# An antibody Fv against an FeS cluster biogenesis domain

A loop methionine, flanked by leucine and serine, marked the site on the target, an FeS cluster biogenesis domain-containing protein. In the starting antibody Fv it lay against a tryptophan and a tyrosine of VH. All structures and binding outcomes described here came from computation, and none was measured.

Target sequence: MVSVTETAAAKIKTLLDEQGHPEYGLRMQVVGGGCSGLSYRLAFDKDVTDQDTVIEENGVKVFVDMKSALYLAGSQLDYVDGLMSAGFKINNPNAKSSCGCGESFSA

Starting design: VH: EVQLVESGPGLVQPSQSLSITCTVSGFSLTNYNIHWVRQSPGKGLEWLGVIKYSGNTYYNAAFISRLSITKDNSKSQVFFKMNSLQPNDTAVYYCDRGVDDIGGERYWGQGTLVTVSA VL: DVLMTQSPLSLPVSLGDQASISCRSSQTLLDDNGLIFLEWYLQKPGQSPKLLIYKGFMLAYGVPDRFSGSGSGTDFTLKISRVEAEDLGVYYCFQDTHAPATFGGGTKLEIK

The predicted pose of the binder on its target:
């Protein structure tokens, strides 16, 4: 199960409204890229299949395909705001050290 | 559809001021930060400063004494002003929108060449 | 200011090779919230820089997964698993964790 903080959900709603797609949700994907370098991809999407897990939390839909669901289990999506930059943060309990990646994981 | 276009003077005399206007379209300046970056053969890419969606500004300390960034949200324009130009300020000047966390886009203008005559 | 040191300065390759570009920062890029604001860009002649990787390892829109970012703290790597002709150009790393934001000096990826 993936959770979404109130702060992250509020930001996602703002972005969806700004783009004119309030009915869309957030797709979270784990993608491969080399060594043990699994990476994340975030996108807005409306096309859900029966292979997707759909999570609705704090008024936002999150779509995770079956493969990604294994790697994202127990993850939290947060949004943090700083002086220079702000951003979404994925707190993934399945993440461990890999080819020197700070936030990459291996499975 | 997202665009940023820099408009500047091209040629500037030493010790004069530089003014560049960044005109944006496809998004609102009330929702996004705008960064200024320049690129020169001698110093490569240099970050100059940012105006945040709120209107707050942060400047590179090396430029803070002569740099001012302002905006007009209703005109979709960001204004870059730098005083006391010298020949080593010759560069291509860019405005850019900060990175989108969703989708991973960062939109840059095409840049405007500013030459400070020796 | 945070110094961003890239290596190598020039990287000659054959198409289909793996390429690896290094970027080292003079201070940790891990902020108090556990985020790393490290980006990789590709710039082709006459063009503005194009985002490849953000936050160290997030693929930007439209970037193929033969690109990957890795690293921690002060040492970061961009890898291309199989170089294609469209990948040639100058690569820059960029940090936005600390003010002022700073760029690396560039690495030119070119054909042998």
């Amino acid at each position: 199960m993936v959770s979404v903080t109130e702060t992250a959900a509020a930001k996602i709603k703002t972005l969806l409204d700004e783009q004119g797609h309030p009915e869309y949700g957030l797709r979270m994907q784990v993608v491969g890229g080399g060594c043990s370098g699994l990476s994340y991809r975030l996108a807005f999407d409306k096309d859900v299949t029966d292979q997707d897990t759909v999570i609705e939390e704090n008024g936002v839909k999150v779509f995770v395909d079956m493969k990604s669901a294994l790697y994202l289990a127990g993850s939290q999506l947060d949004y943090v705001d700083g002086l220079m930059s702000a951003g979404f943060k994925i707190n993934n309990p399945n993440a461990k050290s890999s080819c020197g990646c700070g936030e990459s994981f291996s499975a | 559809e997202v665009q940023l276009v820099e408009s500047g003077p091209g040629l500037v005399q030493p010790s004069q001021s530089l003014s560049i206007t960044c005109t944006v379209s496809g998004f609102s300046l009330t929702n996004y930060n705008i960064h200024w970056v320049r690129q020169s053969p001698g110093k490569g890419l240099e970050w100059l400063g940012v105006i945040k969606y709120s209107g707050n500004t942060y400047y590179n300390a090396a430029f803070i004494s002569r740099l001012s960034i302002t905006k007009d949200n209703s005109k979709s324009q960001v204004f870059f002003k730098m005083n006391s130009l010298q020949p080593n300020d010759t560069a291509v000047y860019y405005c850019d929108r900060g990175v989108d966390d969703i989708g991973g886009e960062r939109y840059w203008g095409q840049g405007t060449l500013v030459t400070v005559s020796a | 200011d945070v110094l961003m040191t890239q290596s190598p300065l020039s990287l000659p390759v054959s198409l289909g090779d793996q390429a690896s570009i290094s970027c080292r920062s003079s201070q940790t890029l891990l902020d108090d919230n556990g985020l790393i604001f490290l980006e990789w860009y590709l710039q082709k002649p006459g063009q503005s820089p194009k985002l490849l990787i953000y936050k160290g390892f997030m693929l930007a829109y439209g970037v193929p997964d033969r690109f990957s970012g890795s690293g921690s703290g002060t040492d970061f790597t961009l890898k291309i698993s199989r170089v294609e002709a469209e990948d040639l150009g100058v690569y820059y790393c960029f940090q936005d964790t600390h003010a002022p934001a700073t760029f690396g000096g560039g690495t030119k990826l070119e054909i042998k």

Numbering is sequential along each chain. Binder residues carry the prefix VH or VL, and unprefixed residues, such as that methionine, M84, belong to the target. In each trial, a script mutated the best design so far, called the template, and the variant was compared with it.

## CDR-H3 and the M84 loop

The first trial made VH G98→D in CDR-H3, where the glycine had no stable contact with the target. Predicted affinity was essentially unchanged, and the starting design remained the template. The aspartate only grazed S85, although VL M58 gained packing on I90.

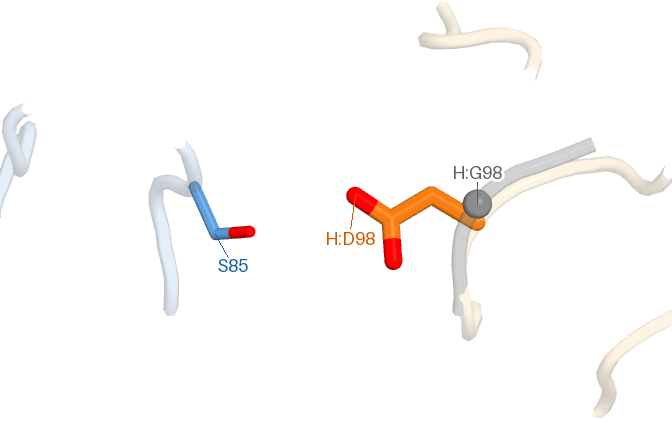
VH G98→D near S85, with the old side chain gray, the new one orange and target residues blue. These views use one predicted model apiece and draw its polar contacts as dashes; the text goes by what most predictions agree on, which may be fewer bonds.

VH D101→E lengthened an aspartate that packed on G87 and F88 and hydrogen-bonded to the F88 backbone. The variant scored about level with the template and was not kept. Glutamate still packed on F88 but hydrogen-bonded to Y79 and packed against it, plausibly trading one anchor for another.

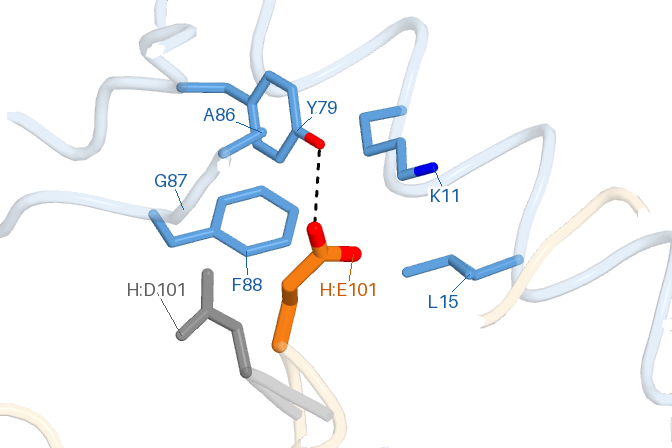
VH D101→E with Y79, G87 and F88.

VH Y58→S + VL D96→T altered a CDR-H2 tyrosine lying on L83 and M84 and a CDR-L3 aspartate hydrogen-bonded to S85. Predicted binding stayed much the same, as did the template. The serine made no lasting contact and the threonine merely brushed M84 and S85, suggesting that the original contacts were dispensable in this design.

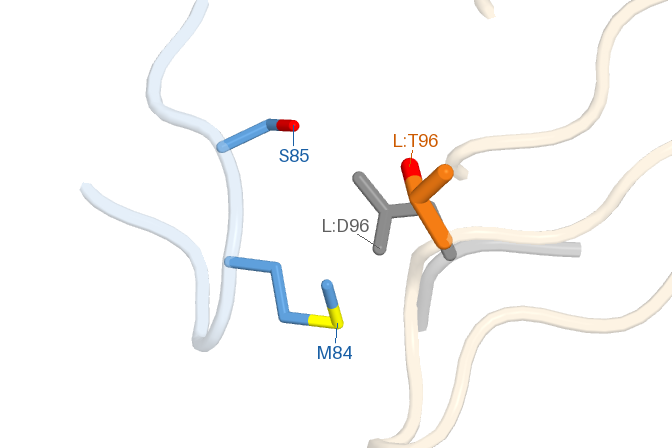
VL D96→T with M84 and S85.

## The strands around L42 and F88

VL L35→Y + VL L59→F replaced a CDR-L1 leucine on V80 and K89 and a CDR-L2 leucine on R41. No clear gain or loss was predicted, and the pair was dropped. The pose shifted: the tyrosine retained only K89, while the phenylalanine packed on V31, S39 and R41 and formed a backbone hydrogen bond with Y40. VH D101 lost its hold on G87 and F88, which may have offset the new contacts.

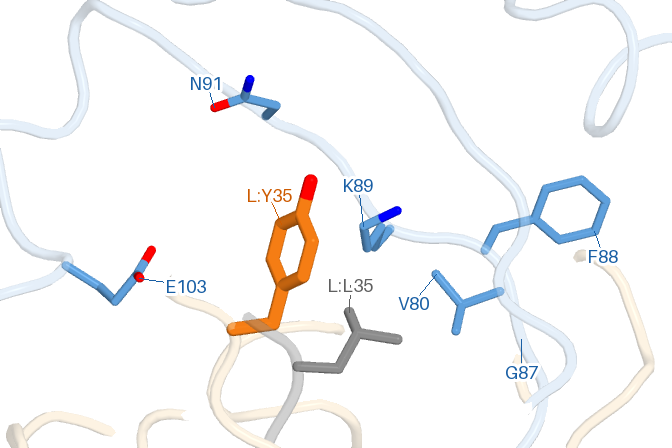
VL L35→Y with V80 and K89.

VH I102→L + VL L59→F combined the same change beside R41 with one at the CDR-H3 isoleucine that packed among L26, L42, A43, F44 and F88. Predicted affinity decreased, so the template stood. The variant could not be placed reliably on the target. Because VL L59→F had been tolerated in another pairing, suspicion fell on the leucine, whose different branching might fit this hydrophobic patch less well.

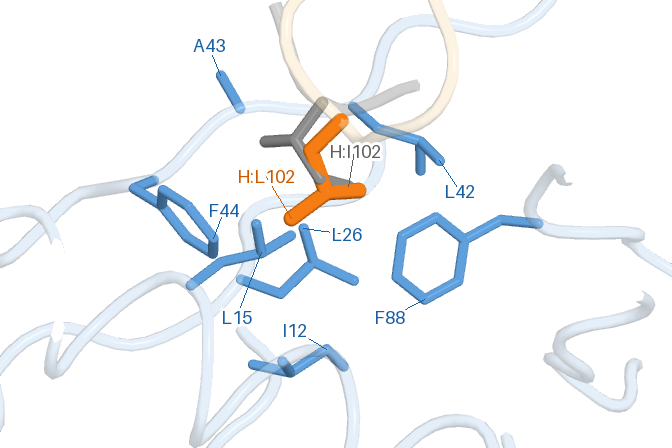
VH I102→L with L26, L42, A43, F44 and F88.

VH G103→V + VL D96→T changed a CDR-H3 glycine whose backbone hydrogen-bonded to that of L42, together with the aspartate bonded to S85. The result was a predicted gain, and this variant became the template. In a shifted pose, the valine lightly touched Q19, the threonine kept the S85 bond and VH N31 reached T14, while VL M58 left Y40 and L42. Replacing flexible glycine may have favored a different loop conformation, although neither mutation was tested alone.

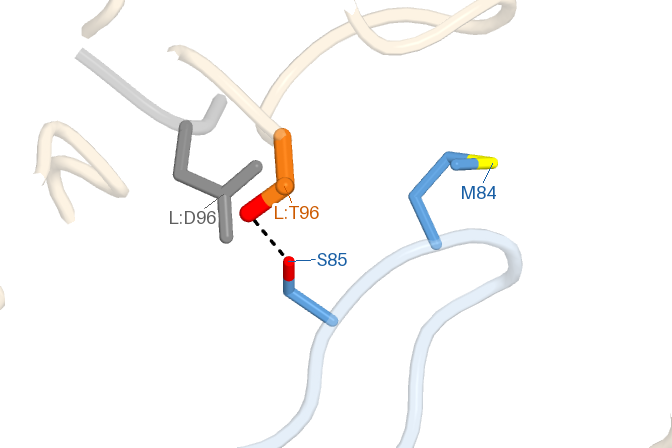
VL D96→T beside M84 and S85.

## The rim of the site, from M84 to C101

VL M58→I + VL A99→P involved a CDR-L2 methionine, now resting on E103, and a CDR-L3 alanine on M84. The pair was predicted to stabilize the complex and was carried forward. Isoleucine stayed on E103, and proline covered both L83 and M84. A rigid, nonpolar ring suits these hydrophobic side chains and could explain the gain, but the two mutations were not separated. VH D100 also came near the like-charged E18.

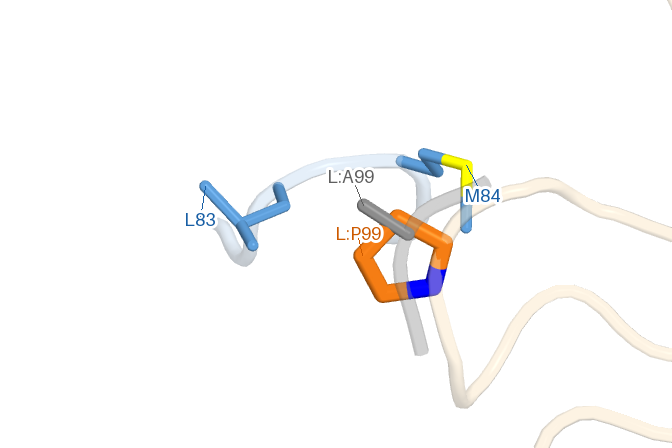
VL A99→P with L83 and M84.

VL F57→L removed an aromatic ring from C101. Predicted affinity hardly moved, and the phenylalanine was retained. Leucine packed on both C101 and E103, so an aliphatic side chain appeared to serve about equally well.

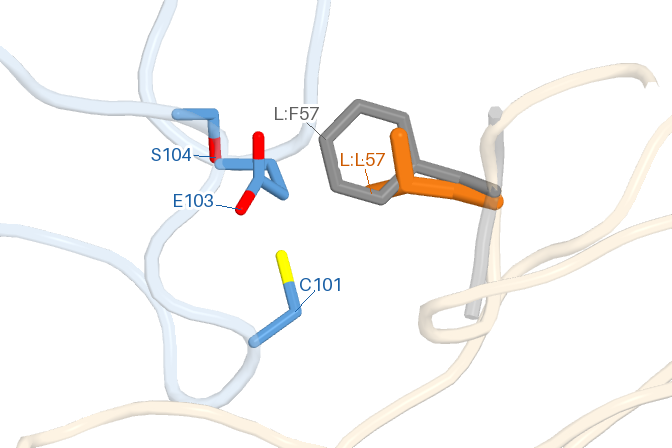
VL F57→L with C101 and E103.

VH Y58→K + VL N33→I replaced the tyrosine on L83 and a CDR-L1 asparagine that packed on V80 and K89 and hydrogen-bonded to K89 through its backbone. A large predicted loss ruled the pair out. Lysine scarcely reached M84, and isoleucine kept V80 and the backbone bond but lost the K89 packing. A salt bridge from VH R97 to E18 also disappeared. Either a charge beside the hydrophobic loop or the loss of the polar amide could have been responsible.

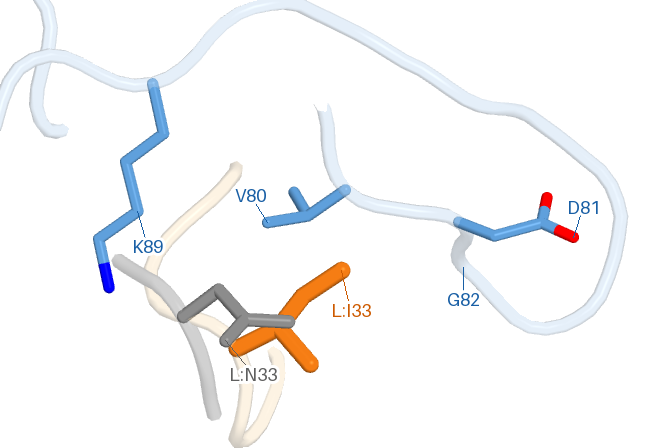
VL N33→I with V80 and K89.

VH D101→E was then repeated on the current template, where the aspartate still packed on G87 and F88 and bonded to the F88 backbone. This time predicted binding was weaker, and the aspartate stayed. Glutamate preserved the packing but lost the hydrogen bond, without the Y79 contact that may have compensated earlier. The shorter side chain seemed better matched to that backbone.

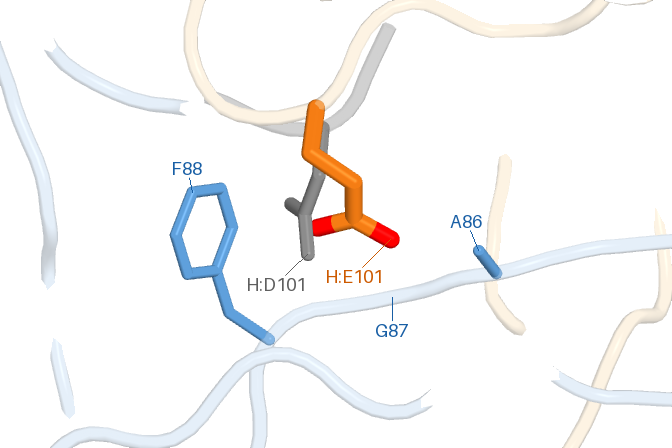
VH D101→E with A86, G87 and F88.

VL I58→F placed an aromatic residue where isoleucine packed on E103. It scored below the template and was discarded. The ring also packed on E103, so the local contacts did not explain the decrease, though a more distant backbone hydrogen bond between VL T96 and S85 was lost.

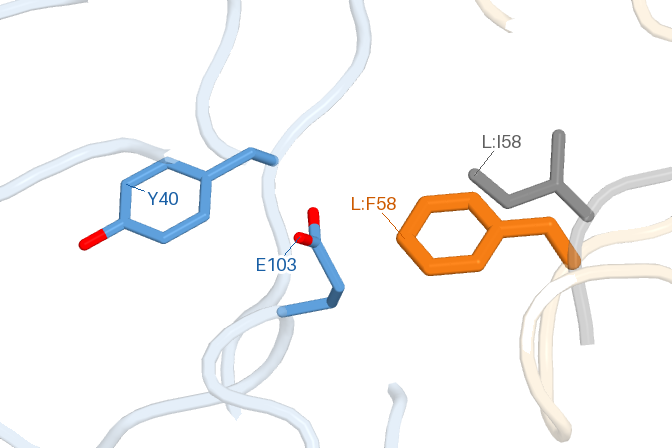
VL I58→F with Y40 and E103.

## The helix at E18 and the edge of CDR-L3

VH R97→N + VL I36→M changed the CDR-H3 arginine salt-bridged to E18 and a CDR-L1 isoleucine on C101. Predicted affinity decreased sharply, leaving the template in place. Methionine still packed on C101, whereas asparagine had no persistent contact. Loss of the charge pair was the likelier cause, despite a new hydrogen bond from VH N31 to E18, but it was not isolated.

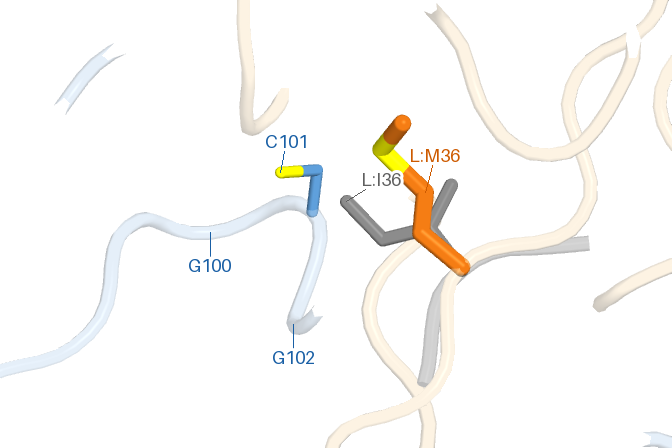
VL I36→M with G100, C101 and G102.

VL P100→I replaced a CDR-L3 proline that only skimmed M84. Predicted affinity increased, and the variant was adopted as the template. The isoleucine itself had no steady contact with the target. Instead, VH N33 gained a hydrogen bond to the M84 backbone, VH I102 packed on L26 and VL L35 on G87, while VL N33 lost its K89 packing. The effect was probably indirect, perhaps because removing the proline let neighboring loops settle differently.

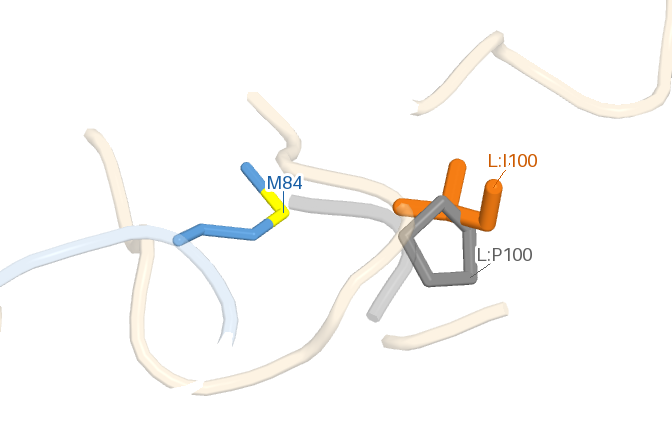
VL P100→I near M84.

## The hydrophobic patch and its neighboring loops

VH V103→W + VL H98→W enlarged the valine, which by now packed on L15, Q19 and F44, and a CDR-L3 histidine at the fringe of M84. The variant scored far below the template and was set aside. No dependable pose emerged. Crowding by tryptophan in the space that held valine was a reasonable inference, though either substitution could have contributed.

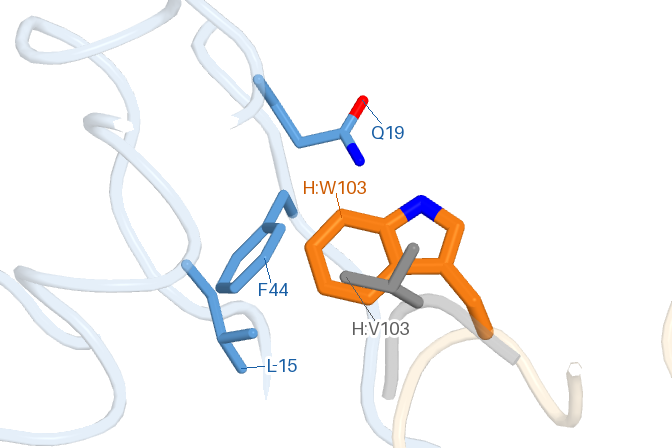
VH V103→W with L15, Q19 and F44.

VH V103→E + VL F57→S put polar residues in place of that valine and the phenylalanine on C101. The pair was predicted to destabilize the complex strongly and was not retained. Glutamate lost the valine's packing and lay near the like-charged E18, while serine made only glancing contact with C101 and E103. Repulsion and reduced nonpolar packing probably both mattered.

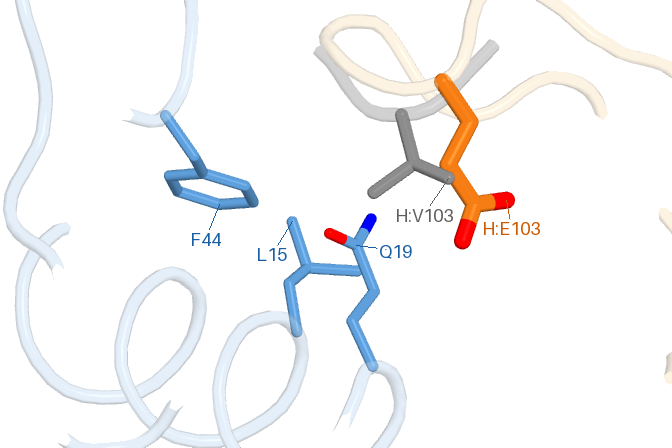
VH V103→E with L15, Q19 and F44.

VH Y53→W + VL N33→Q enlarged a CDR-H2 tyrosine hydrogen-bonded to D81 and the asparagine that packed on V80 and bonded to K89 through its backbone. Predicted binding was much weaker, and the template was unchanged. Both new residues preserved these interactions, which left the size of the loss largely unexplained. However, VH N33 lost its bond to M84 and VL L35 its packing on G87, hinting that the extra bulk disturbed nearby loops.

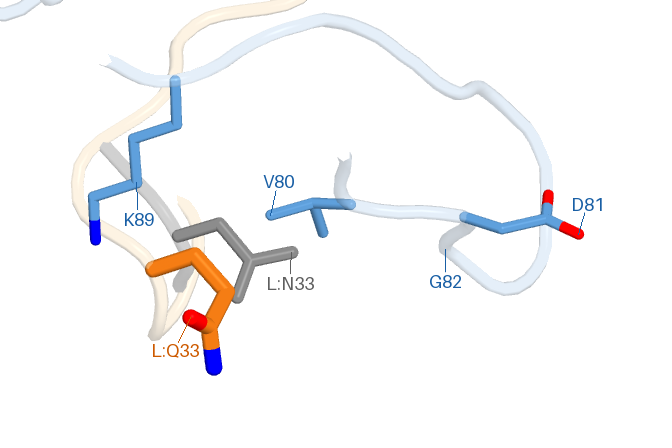
VL N33→Q with V80 and K89.

VH I102→F + VL F37→S altered the isoleucine among L26, L42, A43, F44 and F88 and a CDR-L1 phenylalanine on S85 and A86. The predicted loss was large, and neither mutation was kept. The new ring retained the isoleucine's partners and added L15, and the serine hydrogen-bonded to S85. Yet the pose shifted, breaking hydrogen bonds to the L83 and M84 backbones and the packing of VH D101 on F88. An oversized residue in the patch, lost aromatic packing on the loop, or both, may have displaced the Fv.

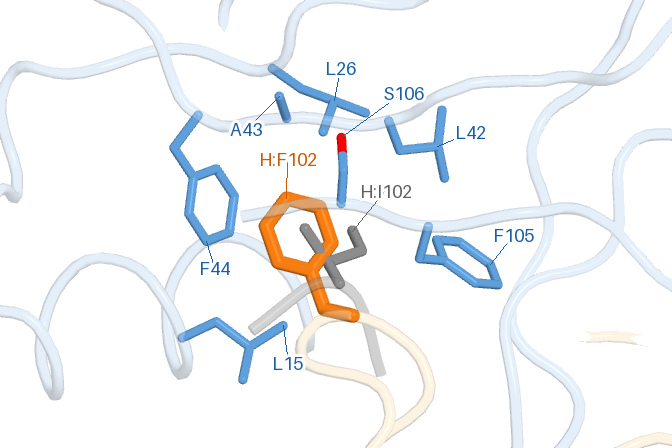
VH I102→F with L15, L26, L42, A43 and F44.

## The interface as a whole

The best design carried VH G103→V + VL M58→I + VL D96→T + VL A99→P + VL P100→I. It had a confidently modelled interface, and its predicted binding was far stronger than that of the starting design.

Final design: VH: EVQLVESGPGLVQPSQSLSITCTVSGFSLTNYNIHWVRQSPGKGLEWLGVIKYSGNTYYNAAFISRLSITKDNSKSQVFFKMNSLQPNDTAVYYCDRGVDDIVGERYWGQGTLVTVSA VL: DVLMTQSPLSLPVSLGDQASISCRSSQTLLDDNGLIFLEWYLQKPGQSPKLLIYKGFILAYGVPDRFSGSGSGTDFTLKISRVEAEDLGVYYCFQTTHPIATFGGGTKLEIK

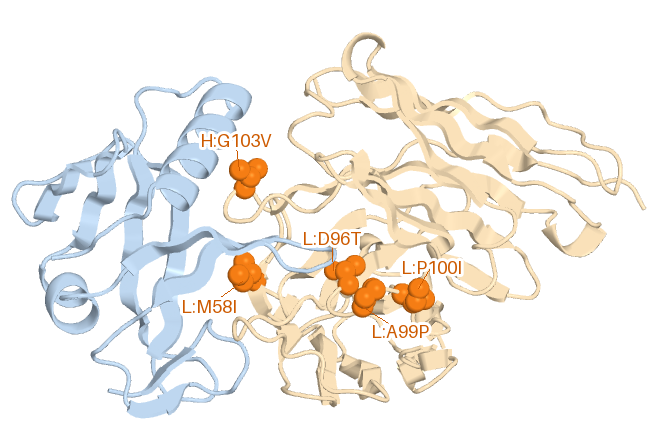
The final complex, with the target pale blue, the binder pale orange and side chains that differ from the start as orange spheres.

The predictions favored compact, branched hydrophobic residues in CDR-H3: VH I102 among L26, L42, A43, F44 and F88, and VH V103 against L15, Q19 and F44. Beside them, the short carboxylate of VH D101 suited the F88 backbone. The L83–S85 loop favored nonpolar cover from VH W47, VL F37 and VL P99, with hydrogen bonds from VH N33, VH K52 and VL T96. At VL position 100, isoleucine was preferred to proline even without direct contact.

Around the rim, the preferred design met D81 with VH K52 and VH Y53, V80 and K89 with VL N33, and E103 with VL K55 and VL I58. Near C101, either phenylalanine or leucine served at VL position 57. Arginine at VH position 97 appeared worth preserving, although its E18 salt bridge was not evident in the final model.

The predictions disfavored lengthening VH D101 in the later pose and placing an aromatic ring at VL position 58. With less certainty, because the mutations came in pairs, they also argued against reshaping or enlarging VH I102 and VH V103, adding negative charge near E18, replacing VL N33, and stripping nonpolar cover from the loops around S85 and C101.